The target was a Dabb family protein from Actinomycetes.

Target sequence: MIKRVVLVRTDRPARIDDELARLAGLRGTVPCLRDIEVAADIGGRCLGYDRMFALSFGDAEDIAAWSDHPAHAPLRTTLLRDAELLVFEYRTPTIISQSDTKHLSY

Starting antibody Fv, numbered sequentially along each chain: VH: QVQLQQSGAELVRPGTSVKMSCKAAGYTFTDYYMGWIKQRPGHGLEWIGDIHPGYGEINYNEKFKVKATLTADTSSVTAYMQLSSLTSEDSAIYYCTRLVDTDDNYWGQGTLVTVSA VL: DIVMTQSPSSLAMSVGQKVTLSCKSSQSLLDILDGNILLAWYQQKPGQSPKMLVYFASKRESGVPDRFIGSGSGTDFTLTISSVQAEDLADYFCQQDYSIPVTFGAGTKLELK

A model of the two together, with the target as the first chain:
Amino acid sequence: MIKRVVLVRTDRPARIDDELARLAGLRGTVPCLRDIEVAADIGGRCLGYDRMFALSFGDAEDIAAWSDHPAHAPLRTTLLRDAELLVFEYRTPTIISQSDTKHLSY
Amino acid sequence: QVQLQQSGAELVRPGTSVKMSCKAAGYTFTDYYMGWIKQRPGHGLEWIGDIHPGYGEINYNEKFKVKATLTADTSSVTAYMQLSSLTSEDSAIYYCTRLVDTDDNYWGQGTLVTVSA
Amino acid sequence: DIVMTQSPSSLAMSVGQKVTLSCKSSQSLLDILDGNILLAWYQQKPGQSPKMLVYFASKRESGVPDRFIGSGSGTDFTLTISSVQAEDLADYFCQQDYSIPVTFGAGTKLELK
């Protein structure tokens, strides 16, 4: 399973929140999306990236199907016009543990 | 089927205004930006602006911000563009389009505007 | 504004020849959200509305013949017609929808000899 986490910074939070609510409403209606999570930062240490959404995909074919999905194009347009994005994508389950951290230099 | 039906050709005099329509069918009108494109011979395609009928957001190309006014009526599922203070430079074909970057891209048939003294 | 520069402005070809049209953007069109390039190619036949042929720089629209091949990365893009047919007589435009204002190239007119 592949997970995409998107952090959002915006000068138009009401507009972005409307868009994220629309995205959350797609849960269970889009076969290529196994899950959708939407959240707001509570820590105050996010450098202004205080909104988040996360998408779960079964595989790379699901990612390609989402890129072409009719509901995604207007969402992409709005986010690119009205926000700055940080995108982090990874395969689940994660393999990083305390015993493995000796090799990561972090 | 997605369809965009534009109003008929307009022959108008300089200094007047014209309002054209784009009736949408076959999709959720309030979920997509509706764009407007000007085409003149020798000038290519120019994006005038777009409107999101659901959010009420309107974006103009700065070049057209004084010239064009975009509106939408969700009850009639129709987008409108008004051009003001017409000159010969406004003689063109005007397209409405659901301008997306995927295979759901759709264009109206165009509205010919001719500005003649 | 993102400037889209097309070349050549016109081109005369015989049926069956390979045609390559160039489009250059003044900046990257890479969509950070999905990793797709927000570059499209349109065909406009005389008296018709523009029709999308290619999106995401290289993906053909449904129903578009295999002879239309979009490619490129960074700021340099091409549309190749591997074997030109008589019905391919048209104007061809590239377009970015990465940022507003949405901008088009000036077009390439394809003529048959």

All structures here were modeled, so every effect on binding is a prediction rather than a measurement.

## Variant 1: VH E57V

The VH mutation E57V, in CDR-H2, ranked worse than the starting design, which remained the template. Glu57 had formed salt bridges with the target's Arg12 and Arg15 and had also rested against Arg15. With valine, the complex could not be modeled reliably, so its contacts were unknown. A short, uncharged side chain cannot pair with arginine, which suggested that this basic patch favored an acidic partner.

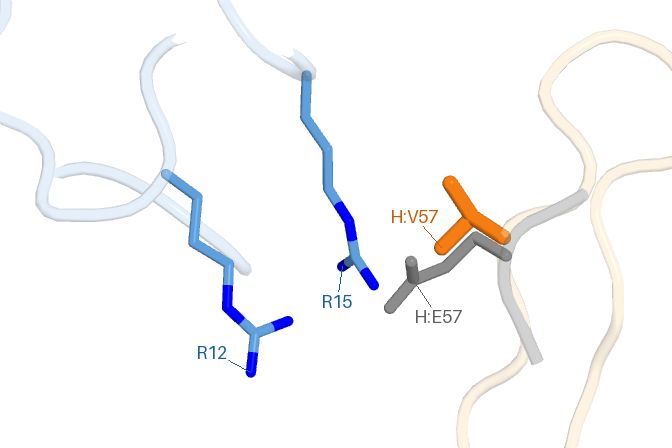
VH E57V beside target Arg12 and Arg15, with the old side chain in gray, the new one in orange and the target's residues in blue. Each close-up shows one of several predicted models, with close polar atoms joined by dashes; the text goes by what most predictions agree on, which may be fewer bonds.

## Variant 2: VH Y33F

Predicted affinity fell with Y33F in CDR-H1, and the mutation was dropped. Tyr33 had lain against Thr77 in a target helix; phenylalanine kept that contact and added Pro74. Elsewhere, VH Thr102 met the target's Asp68, while VL Phe56 lost touch with Ser67. The local contacts did not explain the decline, although the missing hydroxyl may have mattered in these fairly polar surroundings.

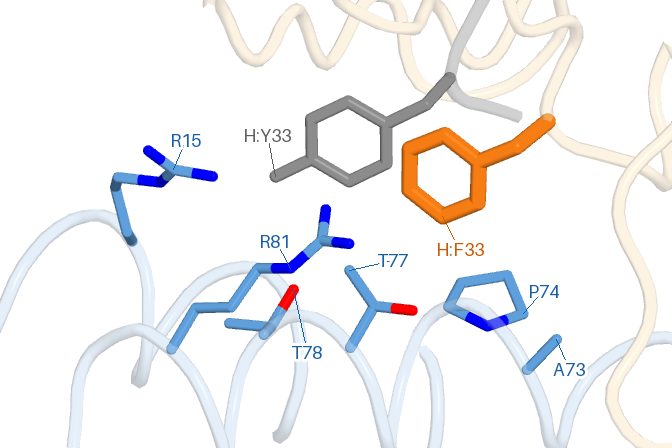
VH Y33F among target Arg15, Ala73, Pro74, Thr77, Thr78 and Arg81.

## Variant 3: VH Y33Q

Glutamine at the same position, Y33Q, was computed to be unfavorable, leaving the template unchanged. It made no consistent contact with the target, and the antibody shifted. VH Tyr55 and VL Tyr98 reached the target's Ala71 and Leu80, respectively, while VL Phe56 left Ser67. Taken with the phenylalanine result, this suggested that neither a ring nor a polar group alone could replace tyrosine, which offers both.

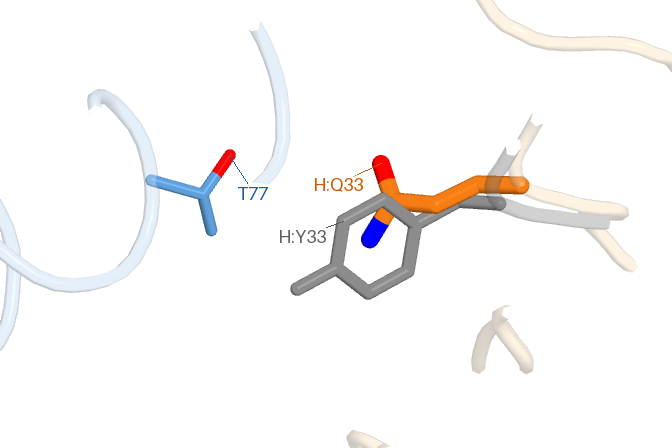
VH Y33Q near target Thr77, with the old binder superimposed on the new pose.

## Variant 4: VL E61A

The CDR-L2 mutation E61A was predicted to be beneficial, and this variant became the template. Neither glutamate nor alanine touched the target consistently, so contacts offered no explanation. Removing a negative charge may have acted indirectly, through the local conformation or longer-range electrostatics.

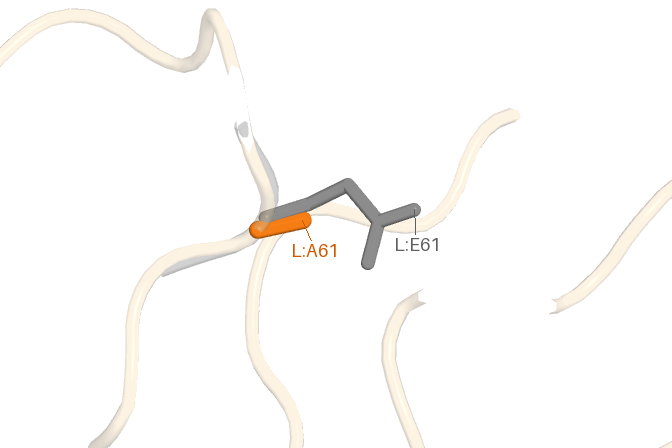
VL E61A, with no target residue close enough to be shown.

## Variant 5: VL V102I

With V102I in CDR-L3, predicted affinity rose, and the mutation joined E61A in the template. Valine had made no lasting contact, whereas isoleucine, longer by one carbon, just grazed the target's Arg81. Meanwhile, VL Asp31 and Leu33 drew away from the target's Leu80 and Leu79, respectively. The larger side chain may have filled space near Arg81, but so faint a contact was weak evidence for the cause.

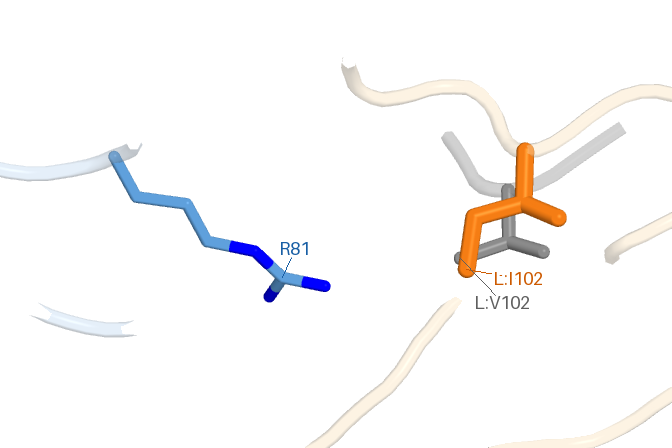
VL V102I next to target Arg81.

## Variant 6: VH Y33D

The CDR-H1 mutation Y33D was expected to hurt binding and was not retained. In the current template, Tyr33 lay against both Thr77 and Arg81 of the target. Aspartate exchanged that packing for salt bridges with Arg15 and Arg81. VH His52 and VL Leu33 gained contact with the target's Arg15 and Leu79, but VH Glu57 approached the like-charged Asp82, and VH Asp101 and Thr102 lost their packing against Arg76 and Asp68.

New salt bridges therefore did not guarantee a better prediction. Charged groups pay a price for shedding water, and these pairings apparently failed to make up for the loss of tyrosine.

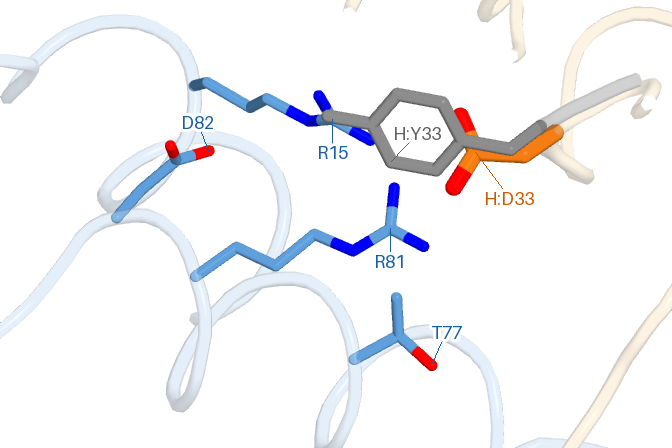
VH Y33D with target Arg15, Thr77, Arg81 and Asp82.

## Variant 7: VL D31N

D31N, in CDR-L1, ranked far worse than the template and was discarded. Asp31 had only brushed the target's Arg76 and Leu80, yet the asparagine variant gave no dependable model of the complex. Because the two side chains are nearly the same size, the lost charge was the likeliest cause. A carboxylate may have complemented nearby Arg76 without forming a salt bridge, or supported the shape of the loop.

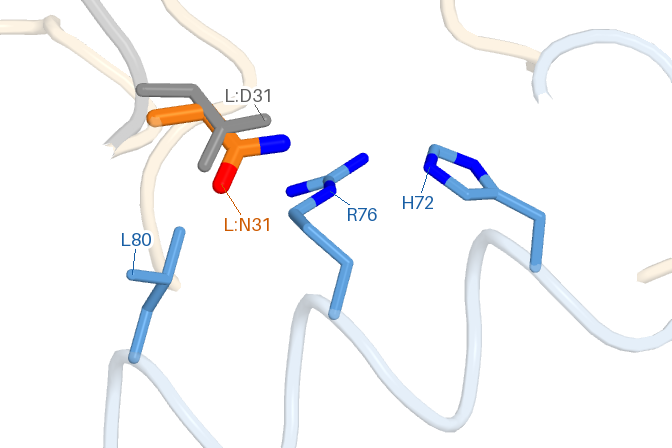
VL D31N near target His72, Arg76 and Leu80.

## Variant 8: VH Y55H

Y55H in CDR-H2 lowered predicted affinity, so the template kept its tyrosine. Tyr55 had stretched along a target helix, touching Arg15, Asp18 and Glu19 and hydrogen bonding to Glu19 and the backbone of Arg15. Histidine packed and hydrogen bonded only with Arg15. In addition, VH Glu57 came close to the target's Asp82, and VH Asp101 lost its packing against Arg76. The smaller ring was probably too short to span this stretch of helix.

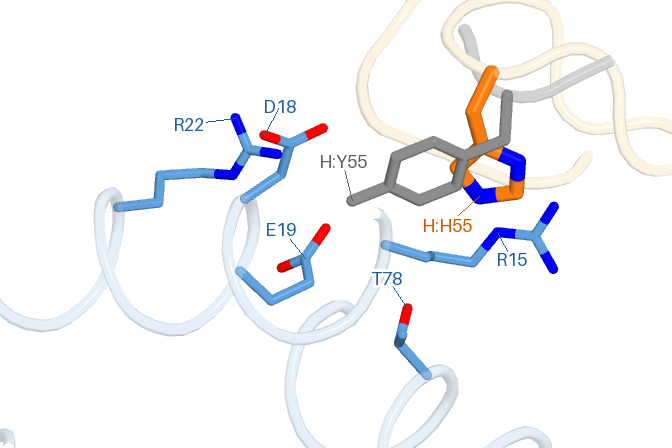
VH Y55H alongside target Arg15, Asp18, Glu19, Arg22 and Thr78.

## Variant 9: VH D31G

The CDR-H1 mutation D31G was predicted to be strongly deleterious and was set aside. In the template, VH Asp31 formed a salt bridge with the target's Arg22; with glycine, the antibody's placement became uncertain. Glycine both removes the charge and frees the backbone, and either effect could have contributed.

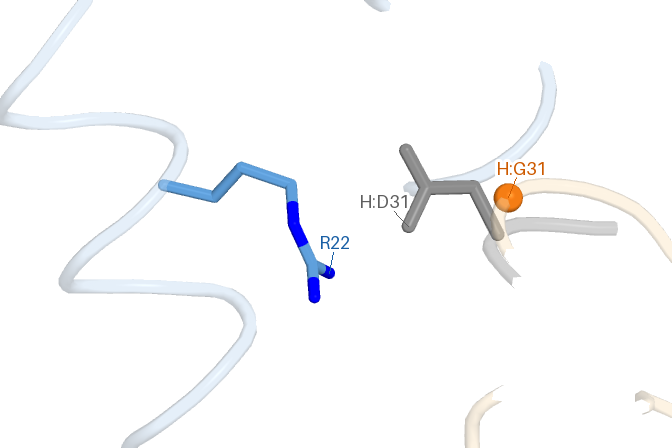
VH D31G near target Arg22, with the variant superimposed on the template's pose.

## Variant 10: VH Y32P

At the neighboring position, Y32P ranked worse, and the template stood. Tyr32 had rested against the target's Pro74, whereas the new proline made no persistent contact. VH Asp101 and Thr102 also lost their packing against the target's Arg76 and Asp68, and VH Glu57 neared Asp82. Aromatic rings stack well on proline, so the loss of that surface was a plausible cause.

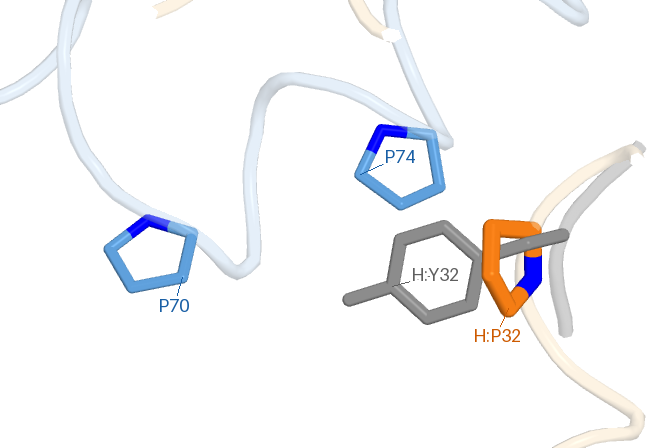
VH Y32P opposite target Pro70 and Pro74.

## Variant 11: VL Y55N

Predicted affinity fell sharply with Y55N, a framework mutation just before CDR-L2, and it was rejected. VL Tyr55 had both lain against and hydrogen bonded to the target's Asp68. Asparagine, though polar, did not engage the target, probably because it was too short.

The changes spread across the interface. VH Tyr32 and Tyr55 lost their packing against the target's Pro74 and Arg15, VH Glu57 lost its salt bridge to Arg12, and VH Asp103 approached the like-charged Asp68. VL Asp31 settled against Arg76 and Leu80, evidently without compensating. The framework tyrosine thus appeared to help position the whole Fv.

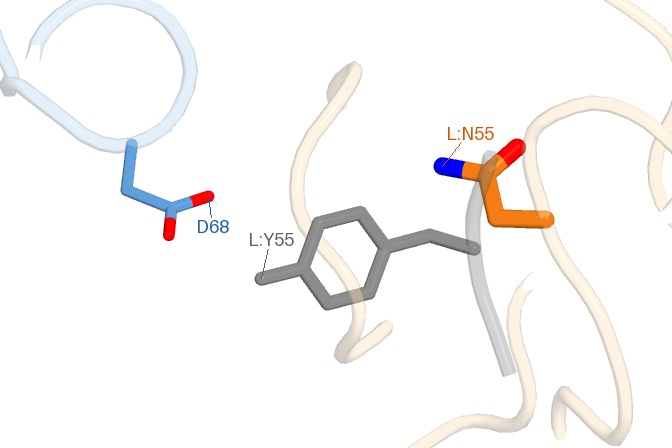
VL Y55N facing target Asp68.

## Variant 12: VH Y32G

Y32G in CDR-H1 was computed to be highly unfavorable and was not carried forward. Glycine kept only a trace of the contact that Tyr32 had made with the target's Pro74. VH Thr102 also parted from the target's Asp68, and VL Leu33 from His72. Like proline, glycine removed the aromatic surface; its larger penalty may have reflected added flexibility in the loop.

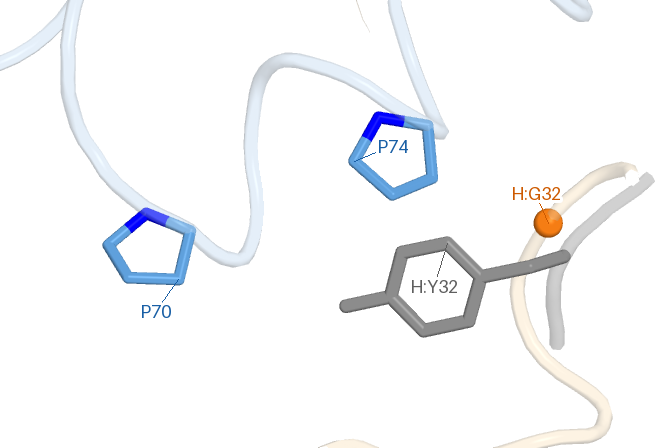
VH Y32G opposite target Pro70 and Pro74.

## Variant 13: VH D50E

The conservative CDR-H2 mutation D50E was expected to weaken binding, so aspartate stayed. Glutamate preserved the salt bridge with the target's Arg81 and added packing against it, so the contacts did not account for the result. Aspartate already reached its partner, and an extra methylene may have brought only strain or a greater cost of ordering the side chain.

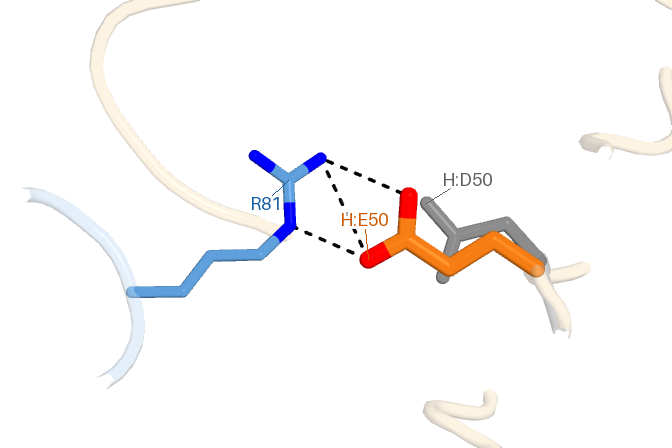
VH D50E beside target Arg81.

## Variant 14: VL D31E

The same substitution in CDR-L1, D31E, ranked better and was adopted into the template. Where aspartate had skimmed the target's Arg76 and Leu80, glutamate sat against Leu80. VH Asp31 also gained packing against the target's Arg22, although VH Asp101 and VL Leu33 lost theirs against Arg76 and His72, and VL Asn36 lost a hydrogen bond to Ser67.

Glutamate kept the charge that asparagine had removed, while its longer aliphatic stem probably suited the leucine. Extra length thus seemed useful here, where the original contact was marginal, unlike at VH position 50.

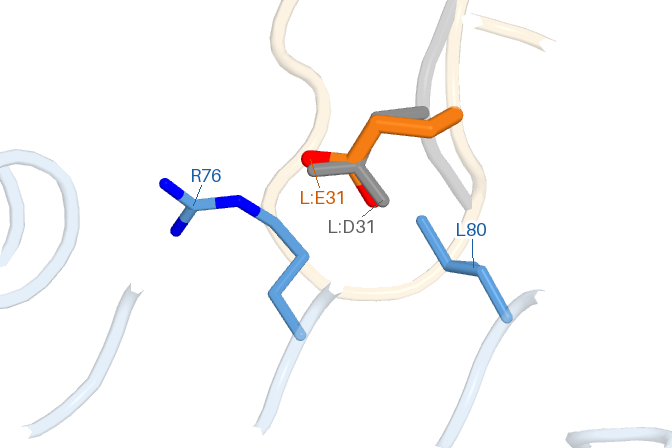
VL D31E near target Arg76 and Leu80.

## Variant 15: VL Y55L

The framework mutation Y55L caused a large drop in predicted affinity, and the template was retained. Leucine kept neither the hydrogen bond nor the packing that tyrosine had made with the target's Asp68. VH Asp31 also lost its packing against the target's Arg22, and VL Phe56 left Ser67. Since polar asparagine and hydrophobic leucine both fared poorly, this site probably needed tyrosine's combination of reach, ring and hydroxyl.

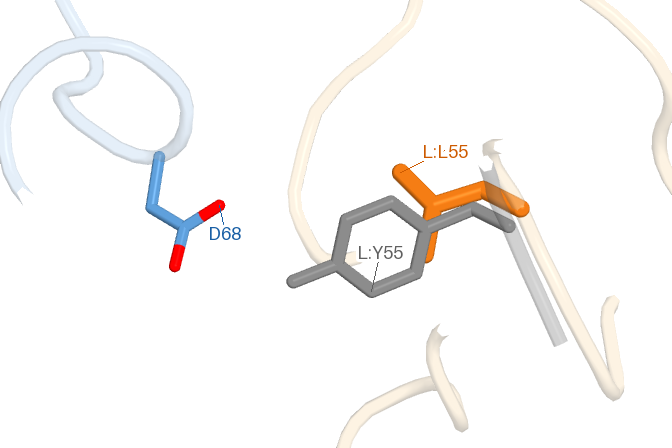
VL Y55L facing target Asp68.

## The resulting design

The best design was variant 14, which carried VL E61A, V102I and D31E with an unchanged VH. It ranked far better than the starting design, and its interface was modeled with confidence.

Final sequence: VH: QVQLQQSGAELVRPGTSVKMSCKAAGYTFTDYYMGWIKQRPGHGLEWIGDIHPGYGEINYNEKFKVKATLTADTSSVTAYMQLSSLTSEDSAIYYCTRLVDTDDNYWGQGTLVTVSA VL: DIVMTQSPSSLAMSVGQKVTLSCKSSQSLLEILDGNILLAWYQQKPGQSPKMLVYFASKRASGVPDRFIGSGSGTDFTLTISSVQAEDLADYFCQQDYSIPITFGAGTKLELK

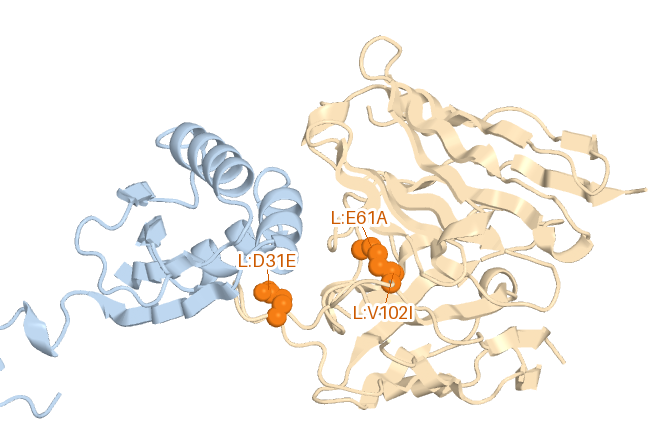
The final complex, with the target in pale blue, the binder in pale orange and the side chains that differ from the start as orange spheres.

## What the predictions favored

The predictions favored acidic side chains facing the target's arginines: VH Asp31 at Arg22, VH Glu57 at Arg12 and Arg15, and VH Asp50 at Arg81. Length mattered too, with aspartate preferred at VH position 50 and glutamate at VL position 31, beside Leu80.

Tyrosine was favored over every replacement tried at VH position 32 against Pro74, VH position 33 against Thr77 and Arg81, VH position 55 along Arg15 to Glu19, and VL position 55 at Asp68. Alanine at VL position 61 and isoleucine at VL position 102 were also preferred, for less certain reasons.

Other contacts in the final model went untested. These included VL Ile32 and Leu33 on the hydrophobic patch of Val6, Leu79 and Leu85, and salt bridges from VL Asp34 to Arg4 and Arg76, VH Asp101 to Arg76, and VL Lys59 to Asp68.

The predictions argued against neutralizing the acids near the target's arginines or trading an interface tyrosine for a smaller residue, even one that made new salt bridges. The largest penalties came from removing the charge at position 31 of either chain, placing glycine at VH position 32, and replacing VL Tyr55.